Student: The target is a YbaB/EbfC family DNA-binding protein from Nocardia. What is its binding site like?

Tutor: It is mostly helical, with hydrophobic side chains flanked by charged ones, and includes some loop residues. All structures and outcomes here are computed rather than measured, with each mutation judged by how a prediction rates the interface.

Student: Here is the target sequence: MTNEHMQAELVGILGEAKEQLRVIAEIQRDRAELVGTASVRKNRVTVSVNADGAVIETKFGAGIEDLSYAEIARAVTEAAQQASKDLAEKHRVLMAPLQERRAKLPKLTDLIEGMPDVRLPTAPEPSLAPPDSPDRDAEYGEDELRFEDAETVPAEPERRVTDSSW

The binder, a helical minibinder of 75 residues, starts as: SDEEERKFLEELKEAIEEVKKIKDPMQKLKKLLEKLEKLKKKYPNVPDIKQLKAFLKESREIYKEIEEAAKELLQ

A model of the two together, with the target as the first chain:
Amino acid sequence: MTNEHMQAELVGILGEAKEQLRVIAEIQRDRAELVGTASVRKNRVTVSVNADGAVIETKFGAGIEDLSYAEIARAVTEAAQQASKDLAEKHRVLMAPLQERRAKLPKLTDLIEGMPDVRLPTAPEPSLAPPDSPDRDAEYGEDELRFEDAETVPAEPERRVTDSSW
Amino acid sequence: SDEEERKFLEELKEAIEEVKKIKDPMQKLKKLLEKLEKLKKKYPNVPDIKQLKAFLKESREIYKEIEEAAKELLQ
């Protein structure tokens, strides 16, 4: 093995490991896009929450006028609680493959002593925009700070996501 | 010494050949890093070559990012 062949092997090993980072980054992005949704009172009240559990949409459906203000208040609370439970389930399903991976991952402290303090990239912040808003795609481009040029429409397939809490 | 450098490089190449047999990319990287740590202790006077320094730095960063991201996501 020449020194050039040795370098190529090291680059290859590193490249395979970097691919694992890409997979995890996709899970982080999918987690940040999670939305929990629930409807109560025969779909007269629907609430959606983002990955942080923040309410991002409340909708009233046909027949809302049949509910008193007190019933509407209770319904919104119940829908929010059910939306949070929906979010928790979606989160659990999304994380199941990562939990299998983590069981096989070595702990970093077991491998390397004296490792320099390095800042890790943070997960993307969950959007506060409504689930169907075109602004949700734009918020993923904030680090590039990019004009989503208004002519450019990034079209991503809507994902069904559910989780109640962390 | 030049002889210690030659022995270090030969043992490094052997370590690379051994870890290539490992299928899982992260276990492969872990095992290579373990073998490198032992080699550096065995040959403490052999300085890291430029390519090895870069590899070690990037490997440590990758592991840290993966472990922290997995921990954060699973909590």

That is our working design. What happens when its Lys28 goes to Glu and its Glu58 to Met?

Tutor: Lys28 lies against target Ile13 and forms a salt bridge with Glu16, while Glu58 touches target Leu14 and pairs with Lys18. The variant is predicted to bind far worse, and has no reliable pose. Probably both salt bridges go and Glu28 repels target Glu16, though the two effects cannot be separated.

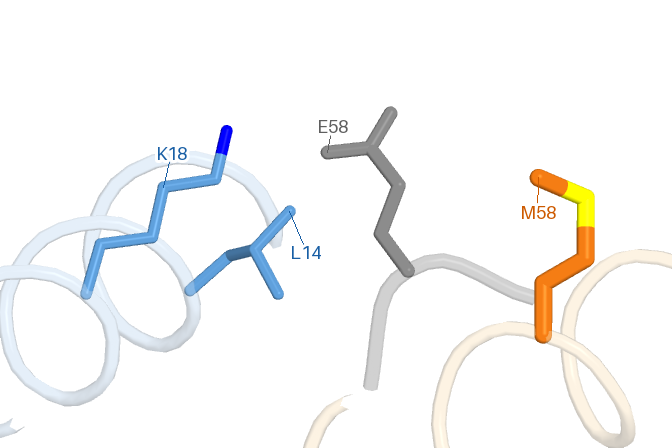
Binder Glu58 to Met near target Leu14 and Lys18, with the old side chain gray, the new one orange and target residues blue. Here and below, any dashes link polar atoms that lie close in one sampled model; the discussion ignores those that don't recur across predictions.

Student: What about Tyr63 to Phe in the binder?

Tutor: Tyr63 rests on target Pro106, Leu108 and Leu111. Predicted binding is about the same, so the working design stays. Phe keeps only the Leu108 contact, which suggests that the hydroxyl is dispensable here.

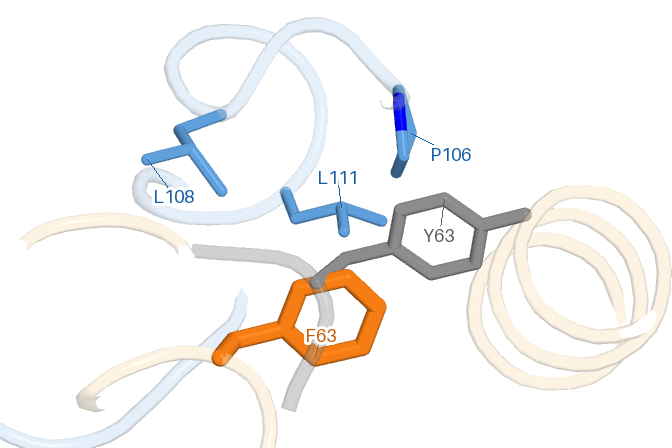
Tyr63 to Phe beside target Pro106, Leu108 and Leu111.

Student: And Pro25 to Tyr with Lys28 to Met, both in the binder's second helix?

Tutor: Pro25 touches target Glu16, the salt-bridge partner of Lys28. This pair ranks far lower, and the binder cannot be placed with confidence. Both variants lacking Lys28 fare badly, hinting that its charge matters, but each carries another mutation.

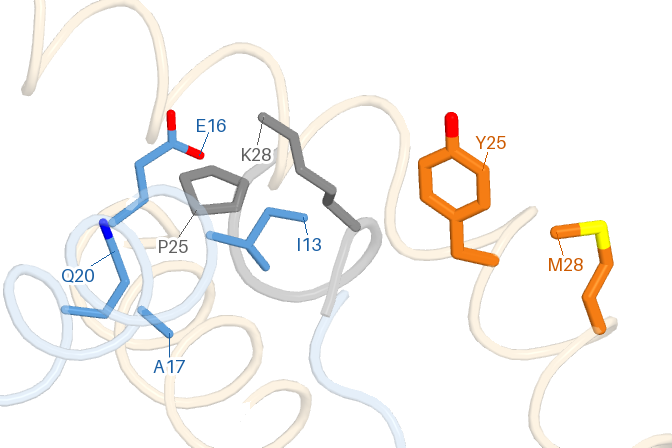
Pro25 to Tyr and Lys28 to Met near target Ile13, Glu16, Ala17 and Gln20.

Student: How does the binder fare with Tyr63 to Trp and Glu67 to Asp?

Tutor: Tyr63 sits by target Pro106, Leu108 and Leu111, and Glu67 against target Lys107. The ranking hardly moves, and neither mutation is kept. Trp63 touches Pro106 and Leu108 and hydrogen-bonds to the Pro106 backbone, Asp67 only grazes target Arg102, and binder Lys30 loses Leu111. Position 63 seems to accept different aromatic rings.

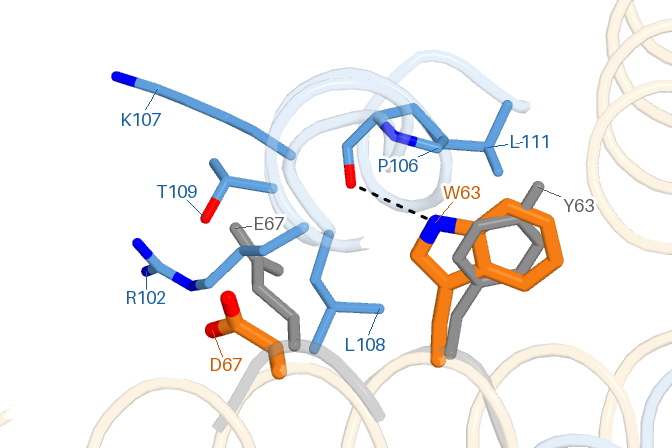
Tyr63 to Trp and Glu67 to Asp near target Arg102, Pro106, Lys107 and Leu108.

Student: What does Val19 to Glu do in the binder's first helix?

Tutor: Val19 only brushes target Ile13. The mutation is predicted to diminish binding, and leaves the pose uncertain. So slight a contact does not explain that; perhaps a charge here disturbs the binder's own packing.

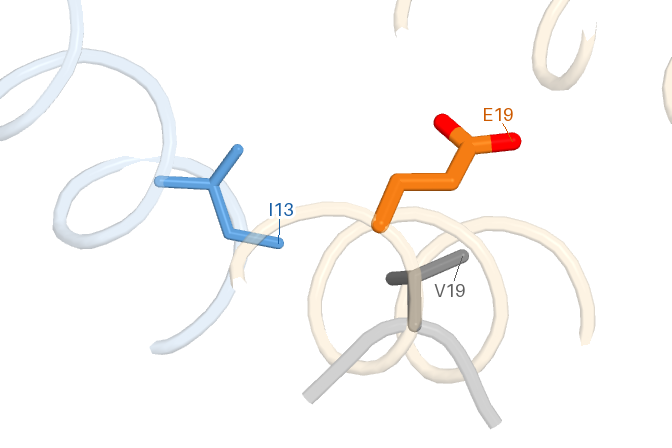
Val19 to Glu beside target Ile13.

Student: And Phe55 to Ser, in its third helix?

Tutor: Phe55 covers target Leu10 and Leu14. With Ser, the design ranks far lower and no dependable pose emerges. A small polar side chain presumably cannot bury those leucines as a broad, nonpolar ring does.

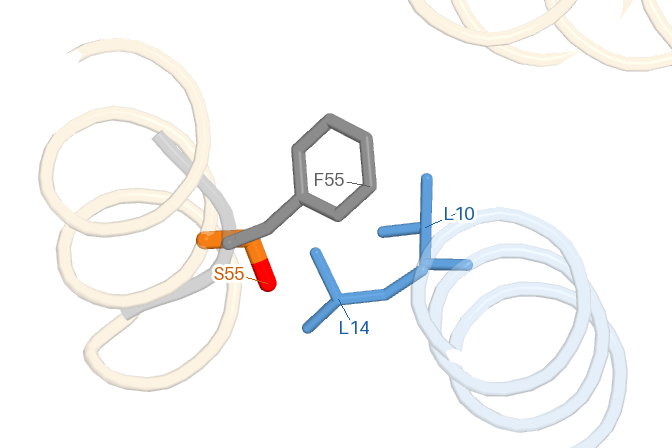
Phe55 to Ser beside target Leu10 and Leu14.

Student: What comes of changing binder Ile16 to Trp?

Tutor: Ile16 nestles among target Met6, Glu9 and Leu10. Trp is predicted to diminish binding sharply. There is no trustworthy pose to inspect, but the double ring is probably too bulky for a space that suits Ile.

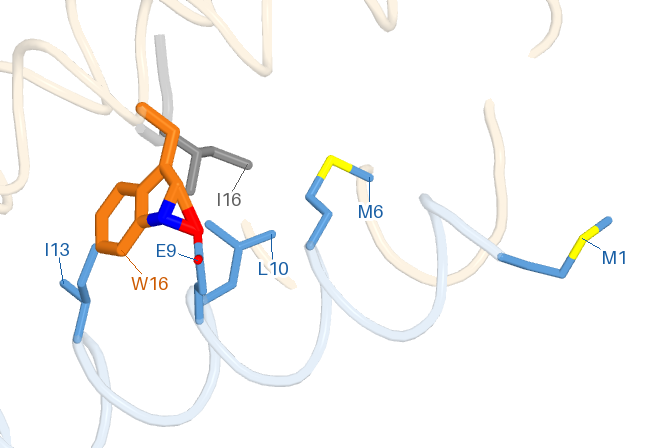
Ile16 to Trp among target Met6, Glu9, Leu10 and Ile13.

Student: How about the round with binder Arg60 to Met and Glu65 to Gln?

Tutor: Arg60 leans on target Ile112, and Glu65 on target Leu21 and Leu120. The variant ranks far lower, with its placement unresolved. Neither original residue has a salt bridge to the target, so the contacts offer no clear reason why removing these charges costs so much.

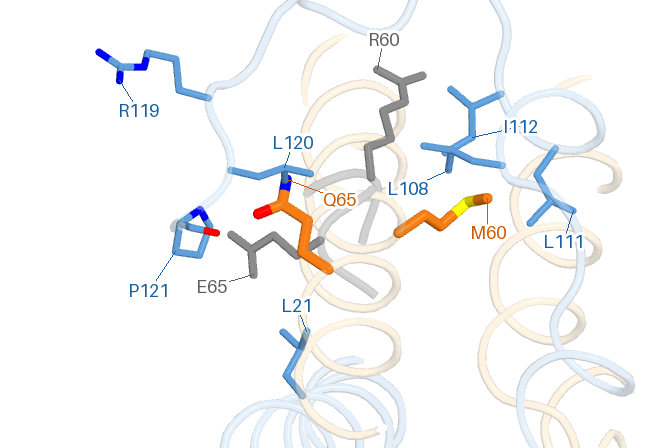
Arg60 to Met and Glu65 to Gln near target Leu21, Ile112 and Leu120.

Student: And binder Leu12 to Gly with Glu61 to His?

Tutor: Leu12 meets target Met6, and Glu61 meets target Val118. This design is predicted to bind worse and lacks a convincing pose. Gly removes a hydrophobic side chain and tends to loosen helices, which could explain it, although His61 may contribute.

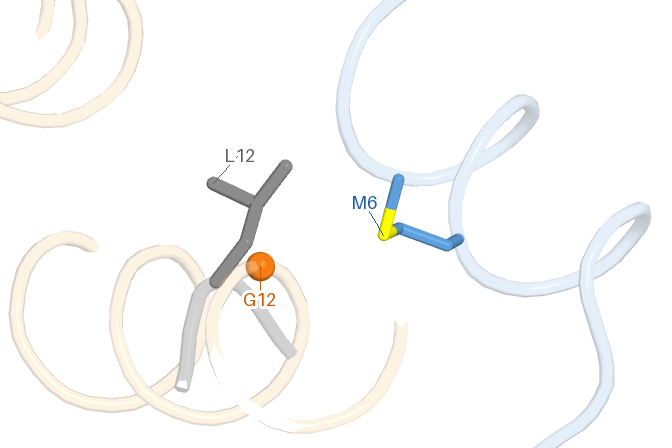
Leu12 to Gly beside target Met6.

Student: What about binder Leu9 to Tyr with Ile66 to Gln?

Tutor: Leu9 touches target Met6, while Ile66 spans target Leu21, Ile24 and Leu105. The result is roughly a tie, so the starting sequence remains the working design. The pose shifts, with Tyr9 still on Met6 and Gln66 on Leu21 alone, and binder Lys13 and Lys30 lose contacts. Evidently, lost contacts need not lower the ranking.

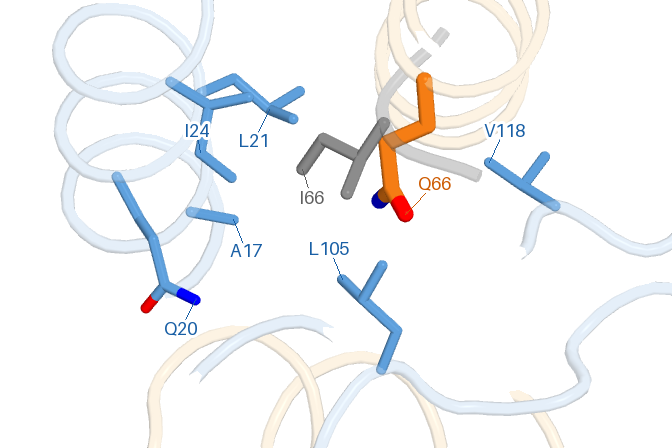
Ile66 to Gln near target Leu21, Ile24 and Leu105.

Student: And Ile66 to Tyr by itself?

Tutor: Ile66 starts from that same patch of target Leu21, Ile24 and Leu105. Tyr is predicted to boost binding greatly, and this becomes the working design. Its ring lies against target Gln20, Leu21 and Ile24, and it hydrogen-bonds to target Arg101. Binder Asp24 also gains a salt bridge to Arg101, while a few other contacts come and go. Tyr probably suits the site by covering the hydrophobic patch while reaching its polar rim.

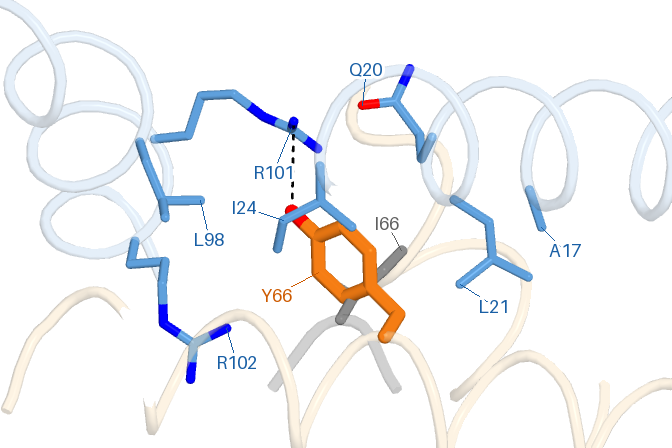
Ile66 to Tyr among target Gln20, Leu21, Ile24 and Arg101.

Student: From there, what do binder Lys30 to Ala and Arg60 to Lys do?

Tutor: In this working design, neither residue touches the target consistently. Predicted binding is essentially unchanged, and the pair is not adopted. Ala30 meets target Pro106 and Lys60 reaches target Ile112 and Met115. Among other changes, binder Tyr66 loses its hydrogen bond and binder Glu72 its salt bridge to target Arg31, so gains and losses may cancel.

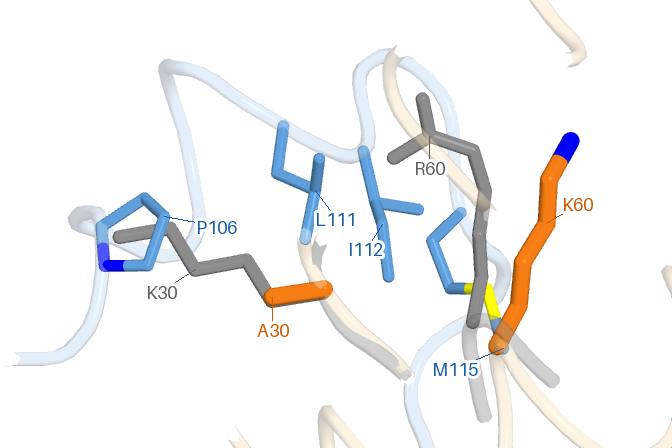
Lys30 to Ala and Arg60 to Lys near target Pro106, Leu111, Ile112 and Met115.

Student: What happens with binder Lys20 to His?

Tutor: Lys20 forms a salt bridge with target Glu9. The His variant is predicted to bind far worse. It hydrogen-bonds to Glu9 and touches target Ile13, but the salt bridge is gone, as is the hydrogen bond of binder Tyr66. His is shorter and mostly neutral, so Glu9 likely prefers a full positive charge.

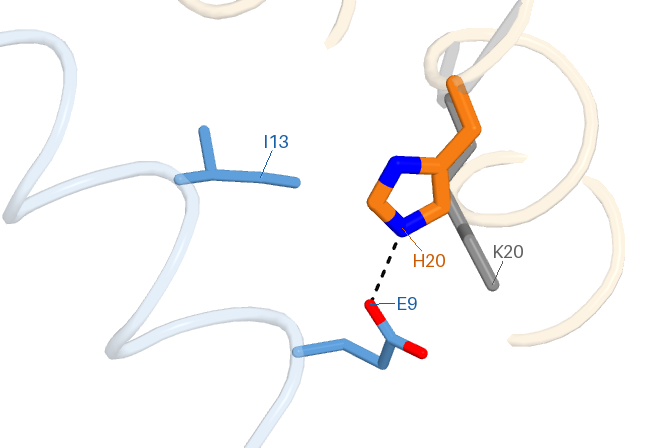
Lys20 to His beside target Glu9 and Ile13.

Student: And binder Met26 to Tyr with Glu58 to Tyr?

Tutor: Met26 lies on target Ala17 and Gln20, and Glu58 touches target Leu14 and pairs with Lys18. Together the mutations rank far lower. In a shifted pose, Tyr26 retains only Gln20, Tyr58 scarcely reaches Leu14, and links to target Arg101 and Arg102 disappear. Crowding by the rings or the missing Lys18 salt bridge could be responsible.

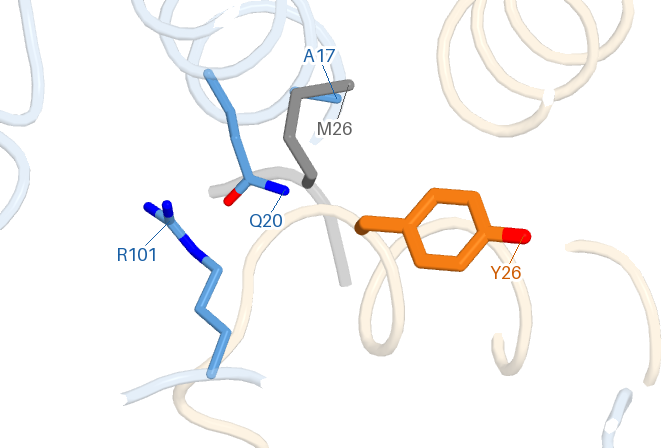
Met26 to Tyr near target Ala17, Gln20 and Arg101.

Student: What does binder Arg60 to Lys do alone?

Tutor: Arg60 has no lasting target contact in the working design. The variant ranks about level, so Arg stays. Lys finds no steady partner either, and binder Leu29 loses target Ala17. Swapping one positive residue for another here seems to matter little.

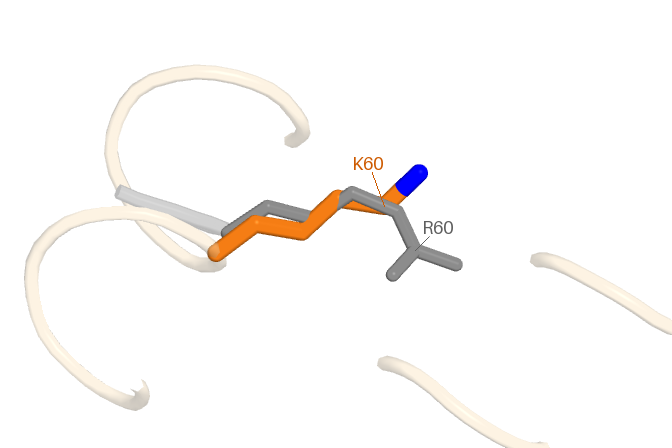
Arg60 to Lys on the binder.

Student: How about binder Lys30 to Ala with Lys71 to Asp?

Tutor: Neither lysine holds a steady contact with the target. The pair is predicted to bind better, and both mutations enter the working design. Ala30 sits against target Pro106, and Asp71 forms a salt bridge with target Arg102. Binder Tyr63 gains a hydrogen bond to the Pro106 backbone, though Tyr66 loses its own to target Arg101. Since Ala30 brings no gain alongside Lys60, the charge reversal is the likelier cause, but Asp71 is never tested alone.

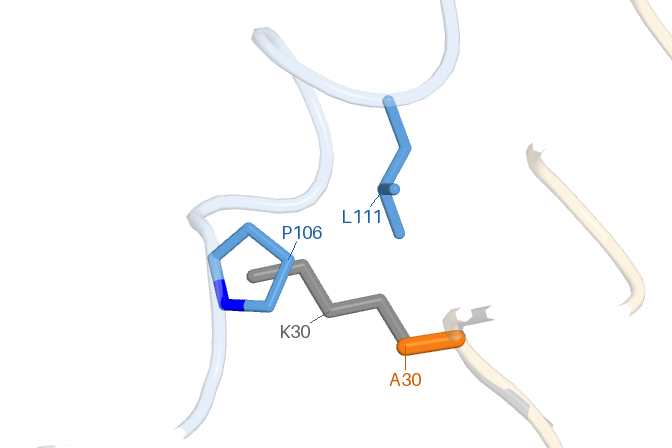
Lys30 to Ala beside target Pro106 and Leu111.

Student: And binder Ala30 to Leu with Tyr63 to Arg?

Tutor: Ala30 touches target Pro106, while Tyr63 bonds to that residue's backbone and rests on target Leu108 and Leu111. These mutations are predicted to diminish binding greatly. The pose moves, Leu30 has no stable contact, and Arg63 keeps only Leu108. Leu may be too large, or Arg a poor substitute for a ring on this hydrophobic patch.

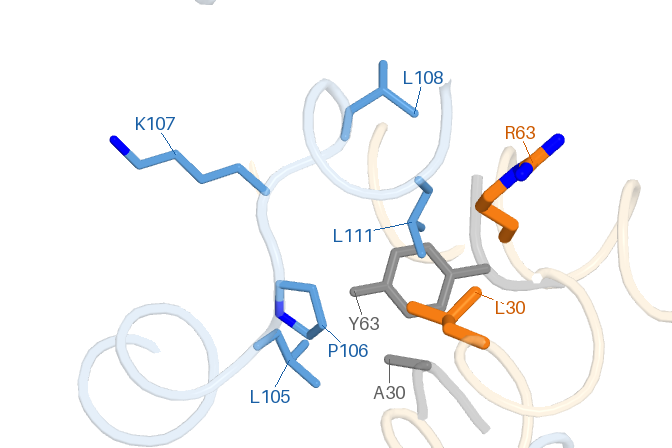
Ala30 to Leu and Tyr63 to Arg near target Pro106, Leu108 and Leu111.

Student: Which design ranks highest overall?

Tutor: The one carrying Lys30 to Ala, Ile66 to Tyr and Lys71 to Asp. It is predicted to bind far better than the start, with a confidently modelled interface. Its sequence is: SDEEERKFLEELKEAIEEVKKIKDPMQKLAKLLEKLEKLKKKYPNVPDIKQLKAFLKESREIYKEYEEAADELLQ

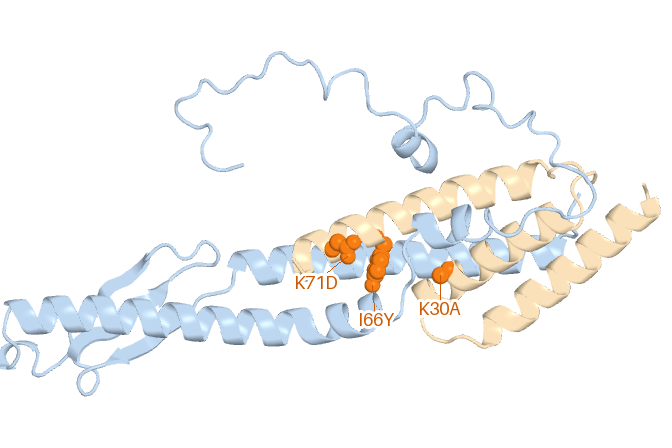
The whole final complex, with the target pale blue, the binder pale orange and side chains that differ from the start as orange spheres.

Student: So what does this target want from a binder?

Tutor: The predictions favor well-fitted hydrophobic contacts bordered by complementary charges. Single mutations give the clearest evidence: binder Tyr66 against target Gln20, Leu21 and Ile24; Phe55 over target Leu10 and Leu14; a moderately sized Ile16 by target Met6 and Leu10; and a positive Lys20 facing target Glu9.

Paired mutations suggest, less firmly, that the binder benefits from Lys28 opposite target Glu16, Glu58 opposite target Lys18, and Asp71 opposite target Arg102. They also point to a small residue at position 30 and an aromatic one at 63, around target Pro106 and Leu108.

The predictions disfavor great bulk at binder position 16, a small polar residue at 55, an acid at 19, and giving up the salt bridges to the target's first helix. Gly at 12 and neutral residues at both 60 and 65 also call for caution, though their individual effects remain unresolved.